# Fitting a nanobody to a DUF1330 domain-containing protein

How can a binder cover greasy side chains without stranding the polar groups beside them? Burying hydrocarbon is generally favorable, but a charge that loses its water needs a partner. The site considered here, on a DUF1330 domain-containing protein from Pleosporales, mixes both kinds of surface across helices, strands and loops.

Target sequence: MPCLPINYTALAEASKSFDPTTPIYMLNLLKYRPQATYLPEHAALAGEPCTGPDAWHRYVTALGPLLPTGAARFFVGNVVAEAVVPKGESWDVVGINVYPSLDAFRKMVESRQYQEGAMPHRLAALEDFRLVVLDKLEF

Starting nanobody (VHH): QVQLAESGGGLVQPGGSLRLSCSASGGSSKIFSMGWYRQAPGKQRELVASIELDESGTTNYADSVKGRFTISRDNVEKRVYLEMNNLKPEDTAVYYCNAETRDWFYWGQGTQVTVSS

Backbone model:
């Protein structure tokens, strides 16, 4: 299934009630395209033809300077097997990044620099993805 | 996870020199490049210099520092250096080391450089 754009409305609603001092954990499920595919409106950023993973690297390069202070990698793993998933669903990587707050994440992804400079590479790299905001339960 | 350790910041007079050092440790991911950004009060973080850790060793510099700053590397120790010469008051900032892997962009804690008479 094609991935949907970021639901900015859902993020804005969550920010009204979620503790602004609590870190969030951003779950990423990623499935790379074999070959990166830029939307026509992003053609200026396409550069030389590349693989999905190479375009993901371009995303990382563009994203790095935009990361809020305190953003960090919490977990990343290659998918070894899908023990239980809907028929036809598969993923390459699962990652969890921590951000110092939901608002810090929102400011990053709502910024013009992210939307114009980073997001096009993310969309070109990924055949499918999930992006889910979590808090961390202590145990 | 890659951890970055910075050193070499401090207070220096205009026209002076400083040498920043940054080492990378930890993590299993290949580091493709390392470099330095800086952030002055009230300004956005900006690239200062970067260097590729492949055989090319390709460097990149901000226009404002070309001819005054030199980035170099030690690939065996996964360390980079920034030689800063002819320092000016406008170079005053927190300088951050960074390292880029395929899947994440790591930042150091920052080291303060202050150029003041």
């Amino acid at each position: 299934m094609p991935c949907l754009p970021i639901n900015y409305t859902a993020l804005a609603e969550a920010s009204k009630s979620f503790d602004p001092t609590t870190p969030i954990y951003m779950l990423n499920l990623l499935k790379y395209r074999p070959q990166a595919t830029y939307l026509p409106e992003h053609a200026a950023l396409a550069g030389e033809p590349c693989t999905g993973p190479d375009a993901w690297h371009r995303y990382v390069t563009a994203l790095g300077p935009l990361l809020p202070t305190g953003a960090a990698r919490f977990f990343v793993g290659n998918v070894v097997a899908e023990a239980v998933v809907p028929k036809g669903e598969s993923w390459d990587v699962v990652g969890i990044n921590v951000y110092p707050s939901l608002d810090a994440f929102r400011k990053m992804v709502e910024s013009r620099q992210y939307q114009e400079g980073a997001m096009p590479h993310r969309l070109a790299a990924l055949e499918d993805f999930r992006l889910v905001v979590l808090d961390k339960l202590e145990f | 996870q890659v951890q970055l350790a910075e050193s070499g910041g401090g207070l220096v007079q205009p026209g002076g020199s400083l040498r920043l050092s940054c080492s990378a440790s930890g993590g299993s991911s290949k580091i493709f490049s390392m470099g330095w950004y800086r952030q002055a009060p009230g300004k956005q973080r900006e690239l200062v210099a970067s260097i590729e850790l492949d055989e090319s060793g390709t460097t990149n510099y901000a226009d404002s520092v070309k001819g005054r700053f030199t980035i170099s590397r030690d690939n065996v120790e996964k360390r980079v250096y920034l030689e800063m010469n002819n320092l000016k008051p406008e170079d005053t900032a927190v300088y951050y080391c960074n390292a880029e892997t395929r899947d994440w962009f790591y930042w150091g804690q920052g080291t303060q450089v202050t150029v003041s008479s």

Residues are numbered sequentially along each chain, without an antibody numbering scheme. All structures and binding effects are computed, and none has been tested experimentally.

Initially, the binder's CDR3 loop supplies most contacts. Its Glu100 hydrogen-bonds to target His57 and Thr61, while its Asp103 pairs with target Arg73 and its Trp104 lies alongside that arginine. Binder Phe105 and framework residues Tyr37 and Trp107 cover the helical patch at target Gly64 and Pro65.

Each round mutates the reference, meaning the best design so far. Mutations always refer to the binder.

## Round 1: W104E

The substitution W104E is predicted to underperform the reference by a wide margin. In the reference, the CDR3 tryptophan rests against target Leu67, Ala72, Arg73 and Asn97. The mutant has no reliable bound model. Glutamate might seem a natural partner for the arginine, but it probably cannot replace a broad ring against this partly nonpolar surface. Trp104 stays.

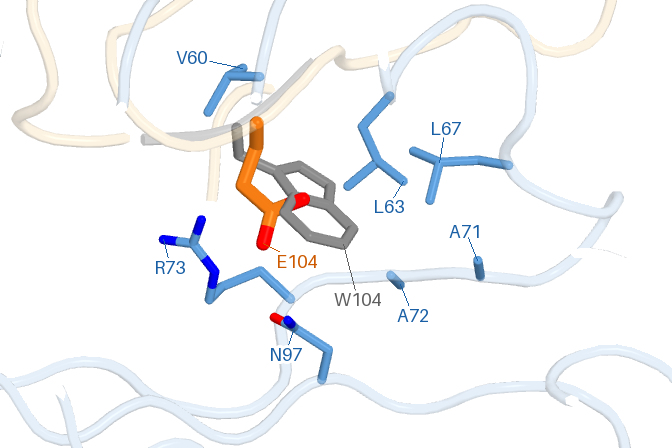
W104E, laid onto the earlier design's pose near target Leu67, Ala72, Arg73 and Asn97, with the old side chain gray, the new one orange and target residues blue. These views use one predicted model apiece and draw its polar contacts as dashes; the text goes by what most predictions agree on, which may be fewer bonds.

## Round 2: R102Y

Mutant R102Y has diminished predicted binding. Arg102, in CDR3, only grazes the target helix from Pro53 to Val60, yet tyrosine leaves the binding geometry uncertain. Such light contacts explain little, although a positive charge may suit the neighborhood of target Asp54. Arginine is kept.

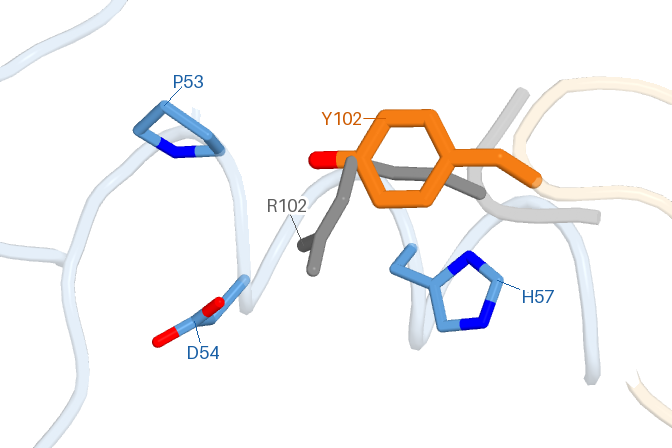
R102Y near target Pro53, Asp54 and His57.

## Round 3: D103F + F105I

With D103F + F105I, predicted affinity falls far below the reference. Binder Asp103 had a salt bridge and a backbone hydrogen bond to target Arg73, and binder Phe105 lay over target Gly64 and Pro65. The pair removes both a charge and a flat packing surface, and no convincing complex emerges. We cannot apportion the loss, and neither mutation is carried forward.

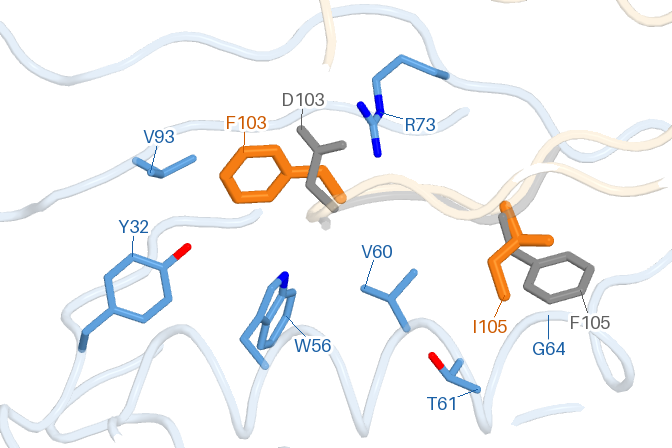
D103F + F105I, with target residues including Trp56, Thr61, Gly64 and Arg73.

## Round 4: T101D

In the prediction, T101D far outperforms the reference. Thr101 in CDR3 hardly reached target His57 and Val60, whereas aspartate forms a salt bridge with target Arg73. Binder Asp103 gives up its own bridge and hydrogen-bonds to target Trp56, while binder Arg102 gains a hydrogen bond to target Asn78. Pairing the arginine from position 101 seems to let the neighbors find other partners. This becomes the reference.

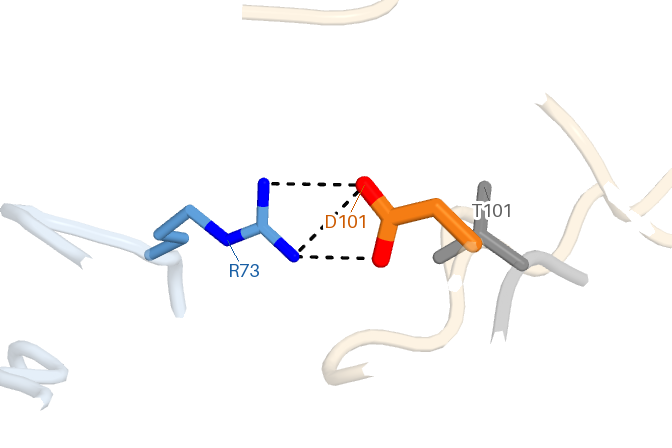
T101D beside target Arg73.

## Round 5: D101E

For mutant D101E, modeled binding is greatly diminished. The charge is unchanged, but glutamate loses the salt bridge and merely brushes target His57, Val60 and Arg73. Hydrogen bonds from binder Arg102 to target Asn78 and from binder Tyr106 to target Arg73 also go, although Asp103 regains its backbone bond. One extra methylene apparently misplaces the carboxylate, so Asp101 stays.

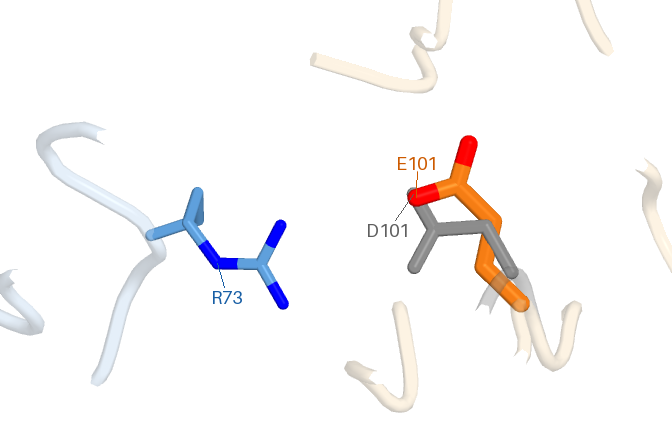
D101E beside target Arg73.

## Round 6: R102V

R102V leaves predicted affinity far lower than that of the reference. Arginine's hydrogen bond to target Asn78 disappears, and valine makes only glancing contact with target Trp56, His57 and Val60. Binder Phe32 also leaves His57, while Asp103 recovers its backbone bond to Arg73. Both replacements so far suggest that position 102 benefits from a long, flexible, positive side chain. Arg102 remains.

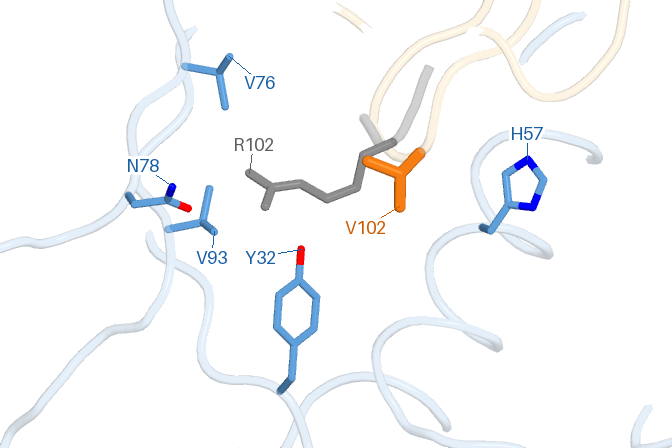
R102V among target His57, Val76 and Asn78.

## Round 7: S29E

The substitution S29E is predicted to roughly match the reference. Ser29, in CDR1, scarcely contacted target Arg73, and glutamate now forms a salt bridge with it. The new pair may only repay the cost of shedding water, particularly as binder Asp101 already engages that charge. The reference is unchanged.

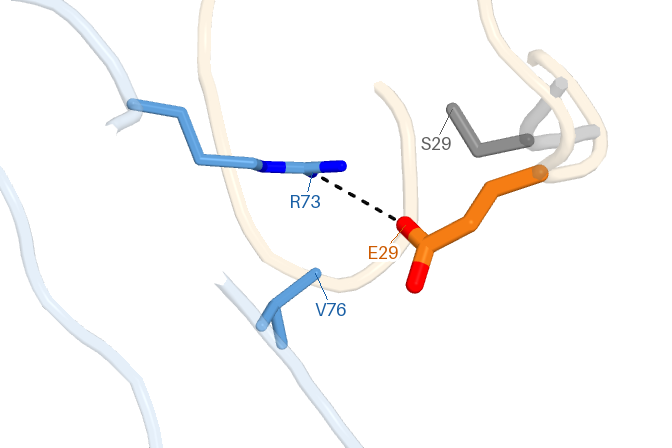
S29E near target Arg73 and Val76.

## Round 8: F32L + D103F

Mutant F32L + D103F shows enhanced binding in the model. In CDR1, leucine sits against target His57 as phenylalanine did. At position 103, the hydrogen bond to target Trp56 is lost, but packing extends from target Val76 to Val93 as well, a nonpolar strand surface that should suit a ring. Binder Ser29 gains a hydrogen bond to target Arg73. Binder Arg102 leaves target Asn78 to pack against target Pro53 and hydrogen-bond to its backbone.

Both mutations enter the reference, and their contributions cannot be separated. Compared with round 3, D103F has a different companion and no longer removes the salt bridge to Arg73, either of which could explain the contrast.

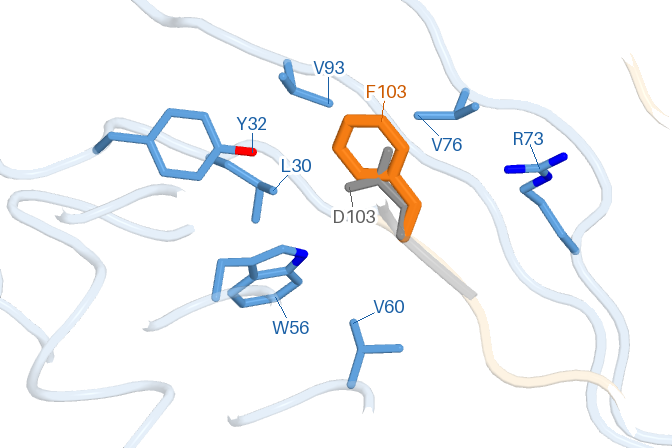
D103F among target Trp56, Arg73, Val76 and Val93.

## Round 9: S33D + D101Y

With S33D + D101Y, predicted affinity drops steeply from the reference, and the complex cannot be modeled with confidence. Ser33 in CDR1 had minimal contact with target His57, while Asp101 held target Arg73. Losing that salt bridge is the likelier cause, though this round alone cannot establish it. Both mutations are dropped.

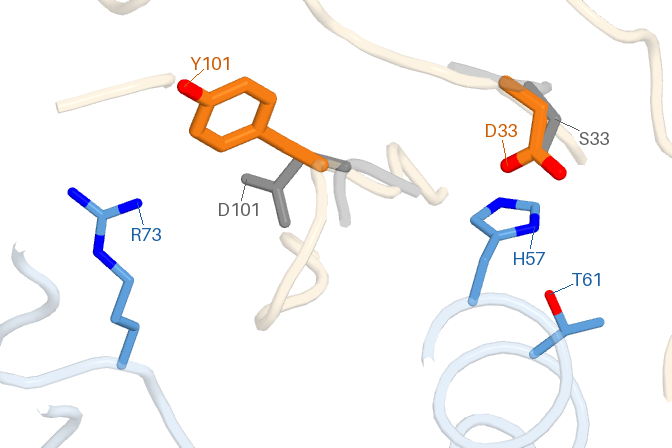
S33D + D101Y near target His57, Thr61 and Arg73.

## Round 10: E100L + F103Y

The set E100L + F103Y is expected to underperform the reference. Leucine packs against target His57, Val60 and Thr61 but cannot supply glutamate's hydrogen bonds to the histidine and threonine. Tyrosine keeps the contacts with target Val76 and Val93 while bringing a hydroxyl toward nonpolar surface. Either change could be costly, and neither is kept.

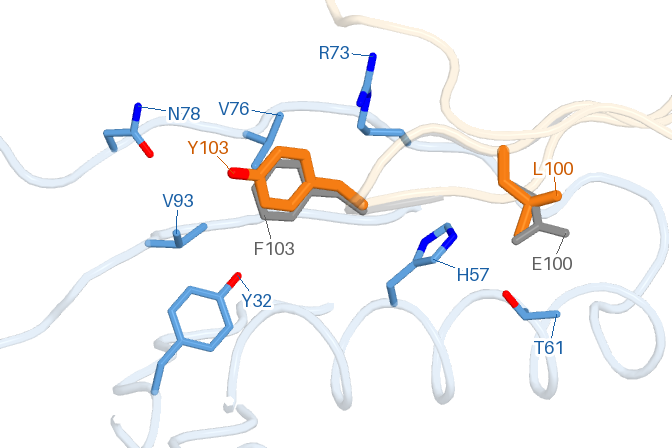
E100L + F103Y with target His57, Thr61, Val76 and Val93.

## Round 11: D101G

For mutant D101G, predicted binding is sharply diminished, with no dependable pose. Glycine removes the carboxylate that paired with target Arg73 and may also loosen CDR3. Because it adds no bulk, crowding is an unlikely explanation, which suggests that aspartate contributes actively. Asp101 is retained.

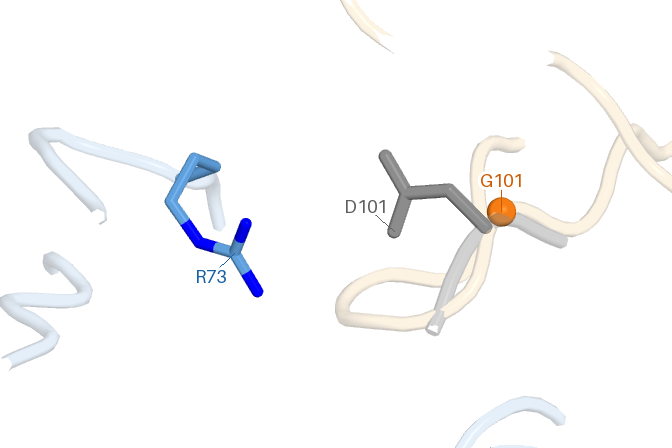
D101G beside target Arg73.

## Round 12: D101K + F103M

D101K + F103M puts computed affinity far below the reference. Lysine places a positive charge where aspartate paired with target Arg73, and flexible methionine replaces the ring against target Val76 and Val93. No trustworthy pose results. Charge repulsion is plausible, but methionine's share is unknown. The reference stands.

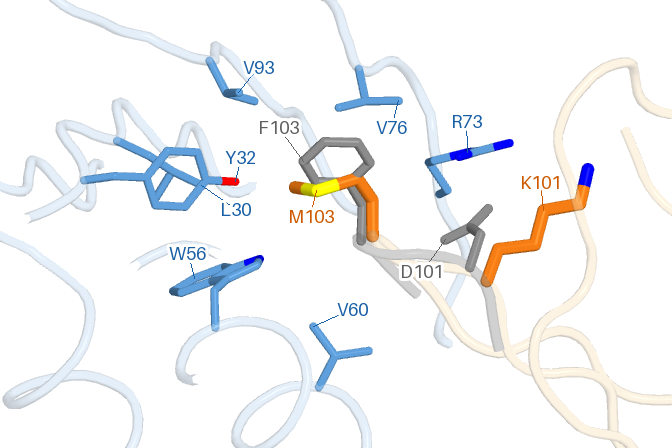
D101K + F103M among target Trp56, Arg73, Val76 and Val93.

## Round 13: F103V

The substitution F103V is predicted to trail the reference by a large margin. Valine touches target Arg73 and Val76 but no longer reaches Val93, and binder Phe105 loses its packing against target Thr61. Hydrophobicity alone seems insufficient here, with the ring's size and reach probably mattering too. Phe103 stays.

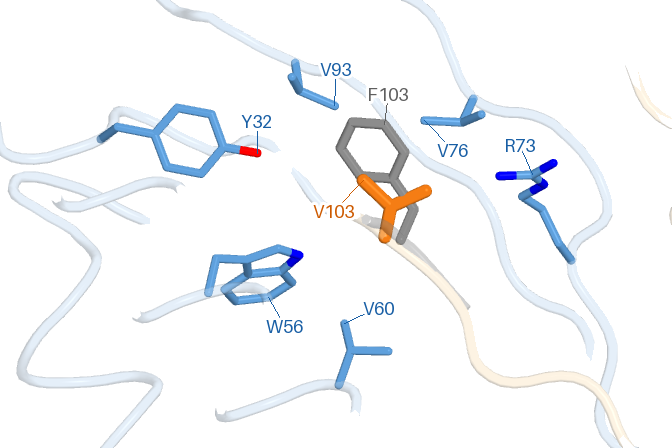
F103V near target Arg73, Val76 and Val93.

## Round 14: S29L

Mutant S29L has enhanced predicted binding. Serine's hydrogen bond to target Arg73 is lost, and leucine only skims Arg73 and Val76. However, binder Phe103 now also packs against target Trp56. The benefit may therefore be indirect, through better seating of CDR3, since leucine's own contacts hardly explain it. Leu29 joins the reference.

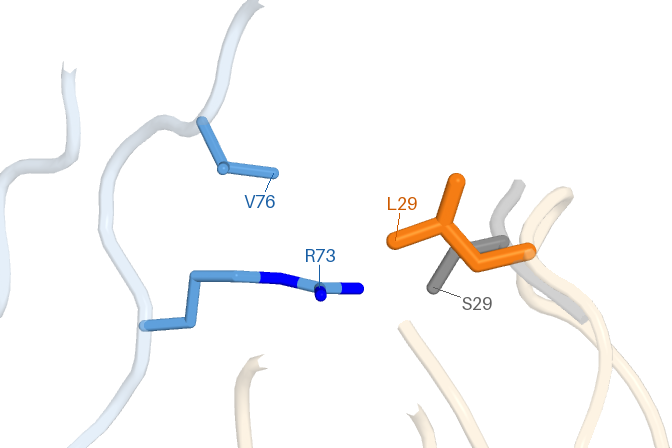
S29L near target Arg73 and Val76.

## Round 15: W104R

With W104R, expected affinity is far weaker than that of the reference. Tryptophan covered target Leu67, Ala71, Ala72, Arg73 and Asn97, whereas arginine yields no well-defined complex. Both charge signs have now fared poorly at this position, suggesting a need for a large, uncharged ring. Trp104 is kept.

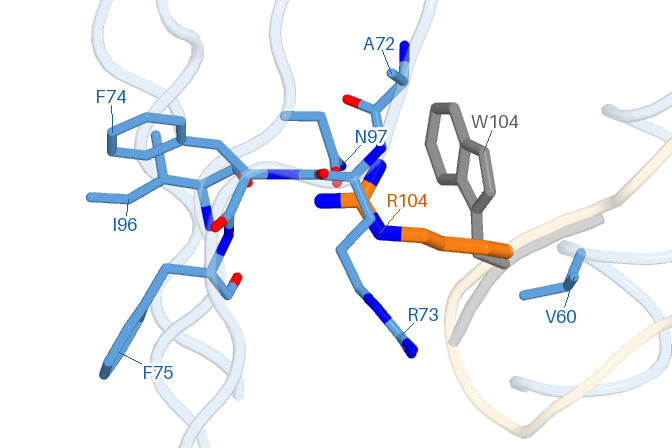
W104R, laid onto the earlier design's pose near target Ala72, Arg73 and Asn97.

## Round 16: Y106F

In the prediction, Y106F performs about as well as the reference. Removing this CDR3 hydroxyl removes a hydrogen bond to target Arg73 and leaves the ring in faint contact. The bond seems to add little, perhaps because water can replace it. With no clear gain, Tyr106 remains.

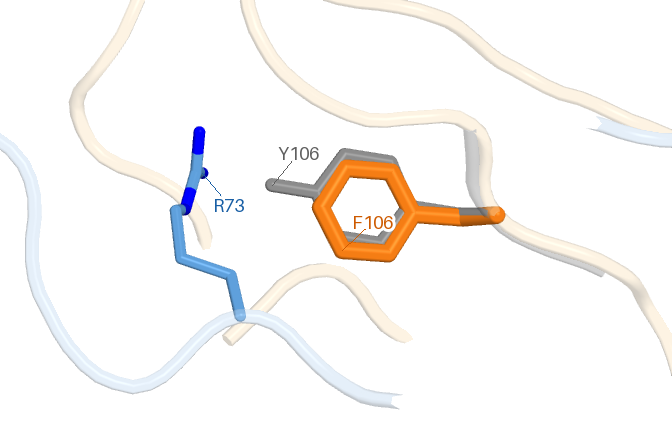
Y106F beside target Arg73.

## Round 17: S33D

For mutant S33D, modeled binding is essentially preserved. Aspartate turns serine's marginal contact with target His57 into a hydrogen bond without evident benefit, so the reference keeps Ser33. This tolerance, seen in a nearly identical background, points to D101Y as the main source of the loss in round 9.

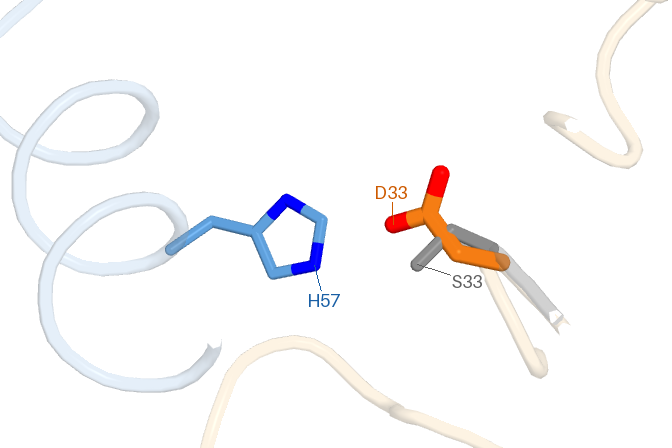
S33D beside target His57.

## What the predictions favor

The best design is the reference from round 14. It carries S29L + F32L + T101D + D103F and is predicted to bind far better than the starting nanobody, with a confidently modeled interface.

Final sequence: QVQLAESGGGLVQPGGSLRLSCSASGGSLKILSMGWYRQAPGKQRELVASIELDESGTTNYADSVKGRFTISRDNVEKRVYLEMNNLKPEDTAVYYCNAEDRFWFYWGQGTQVTVSS

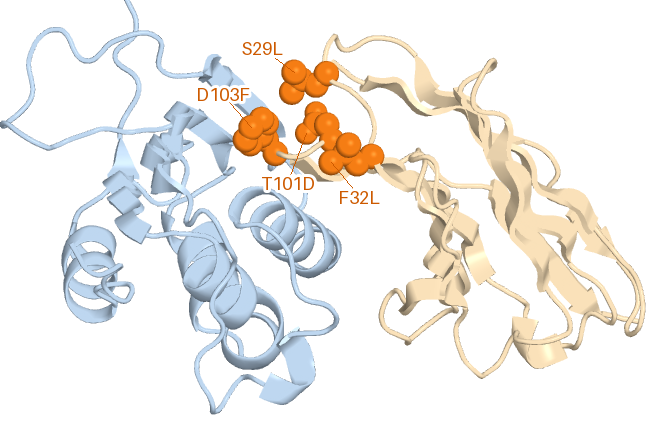
The final complex, with the target pale blue, the binder pale orange and side chains that differ from the start shown as orange spheres.

The predictions favor a CDR3 that combines well-placed charges with large rings. Binder position 101 calls for a short acid, aspartate, facing target Arg73. Position 102 favors arginine, which in the final model bonds to the target's Pro53 backbone and pairs with its Asp54. With Asp101 in place, position 103 suits phenylalanine against target Trp56, Val76 and Val93. Position 104 favors tryptophan over target Leu67, Ala71, Ala72, Arg73 and Asn97.

Binder Glu100 supplies hydrogen bonds to target His57 and Thr61, and binder Phe105, Tyr37 and Trp107 cover the patch at target Gly64 and Pro65. These look worth keeping, although none was varied alone. In CDR1, leucine is favored at position 29, while its value at 32 was never isolated.

The models argue against lengthening or removing the acid at binder position 101, replacing Arg102, shrinking Phe103 to valine, or putting a charge at 104. Extra polar contacts from positions 29, 33 and 106 bring little predicted gain, so a new bond alone is weak grounds for keeping a mutation.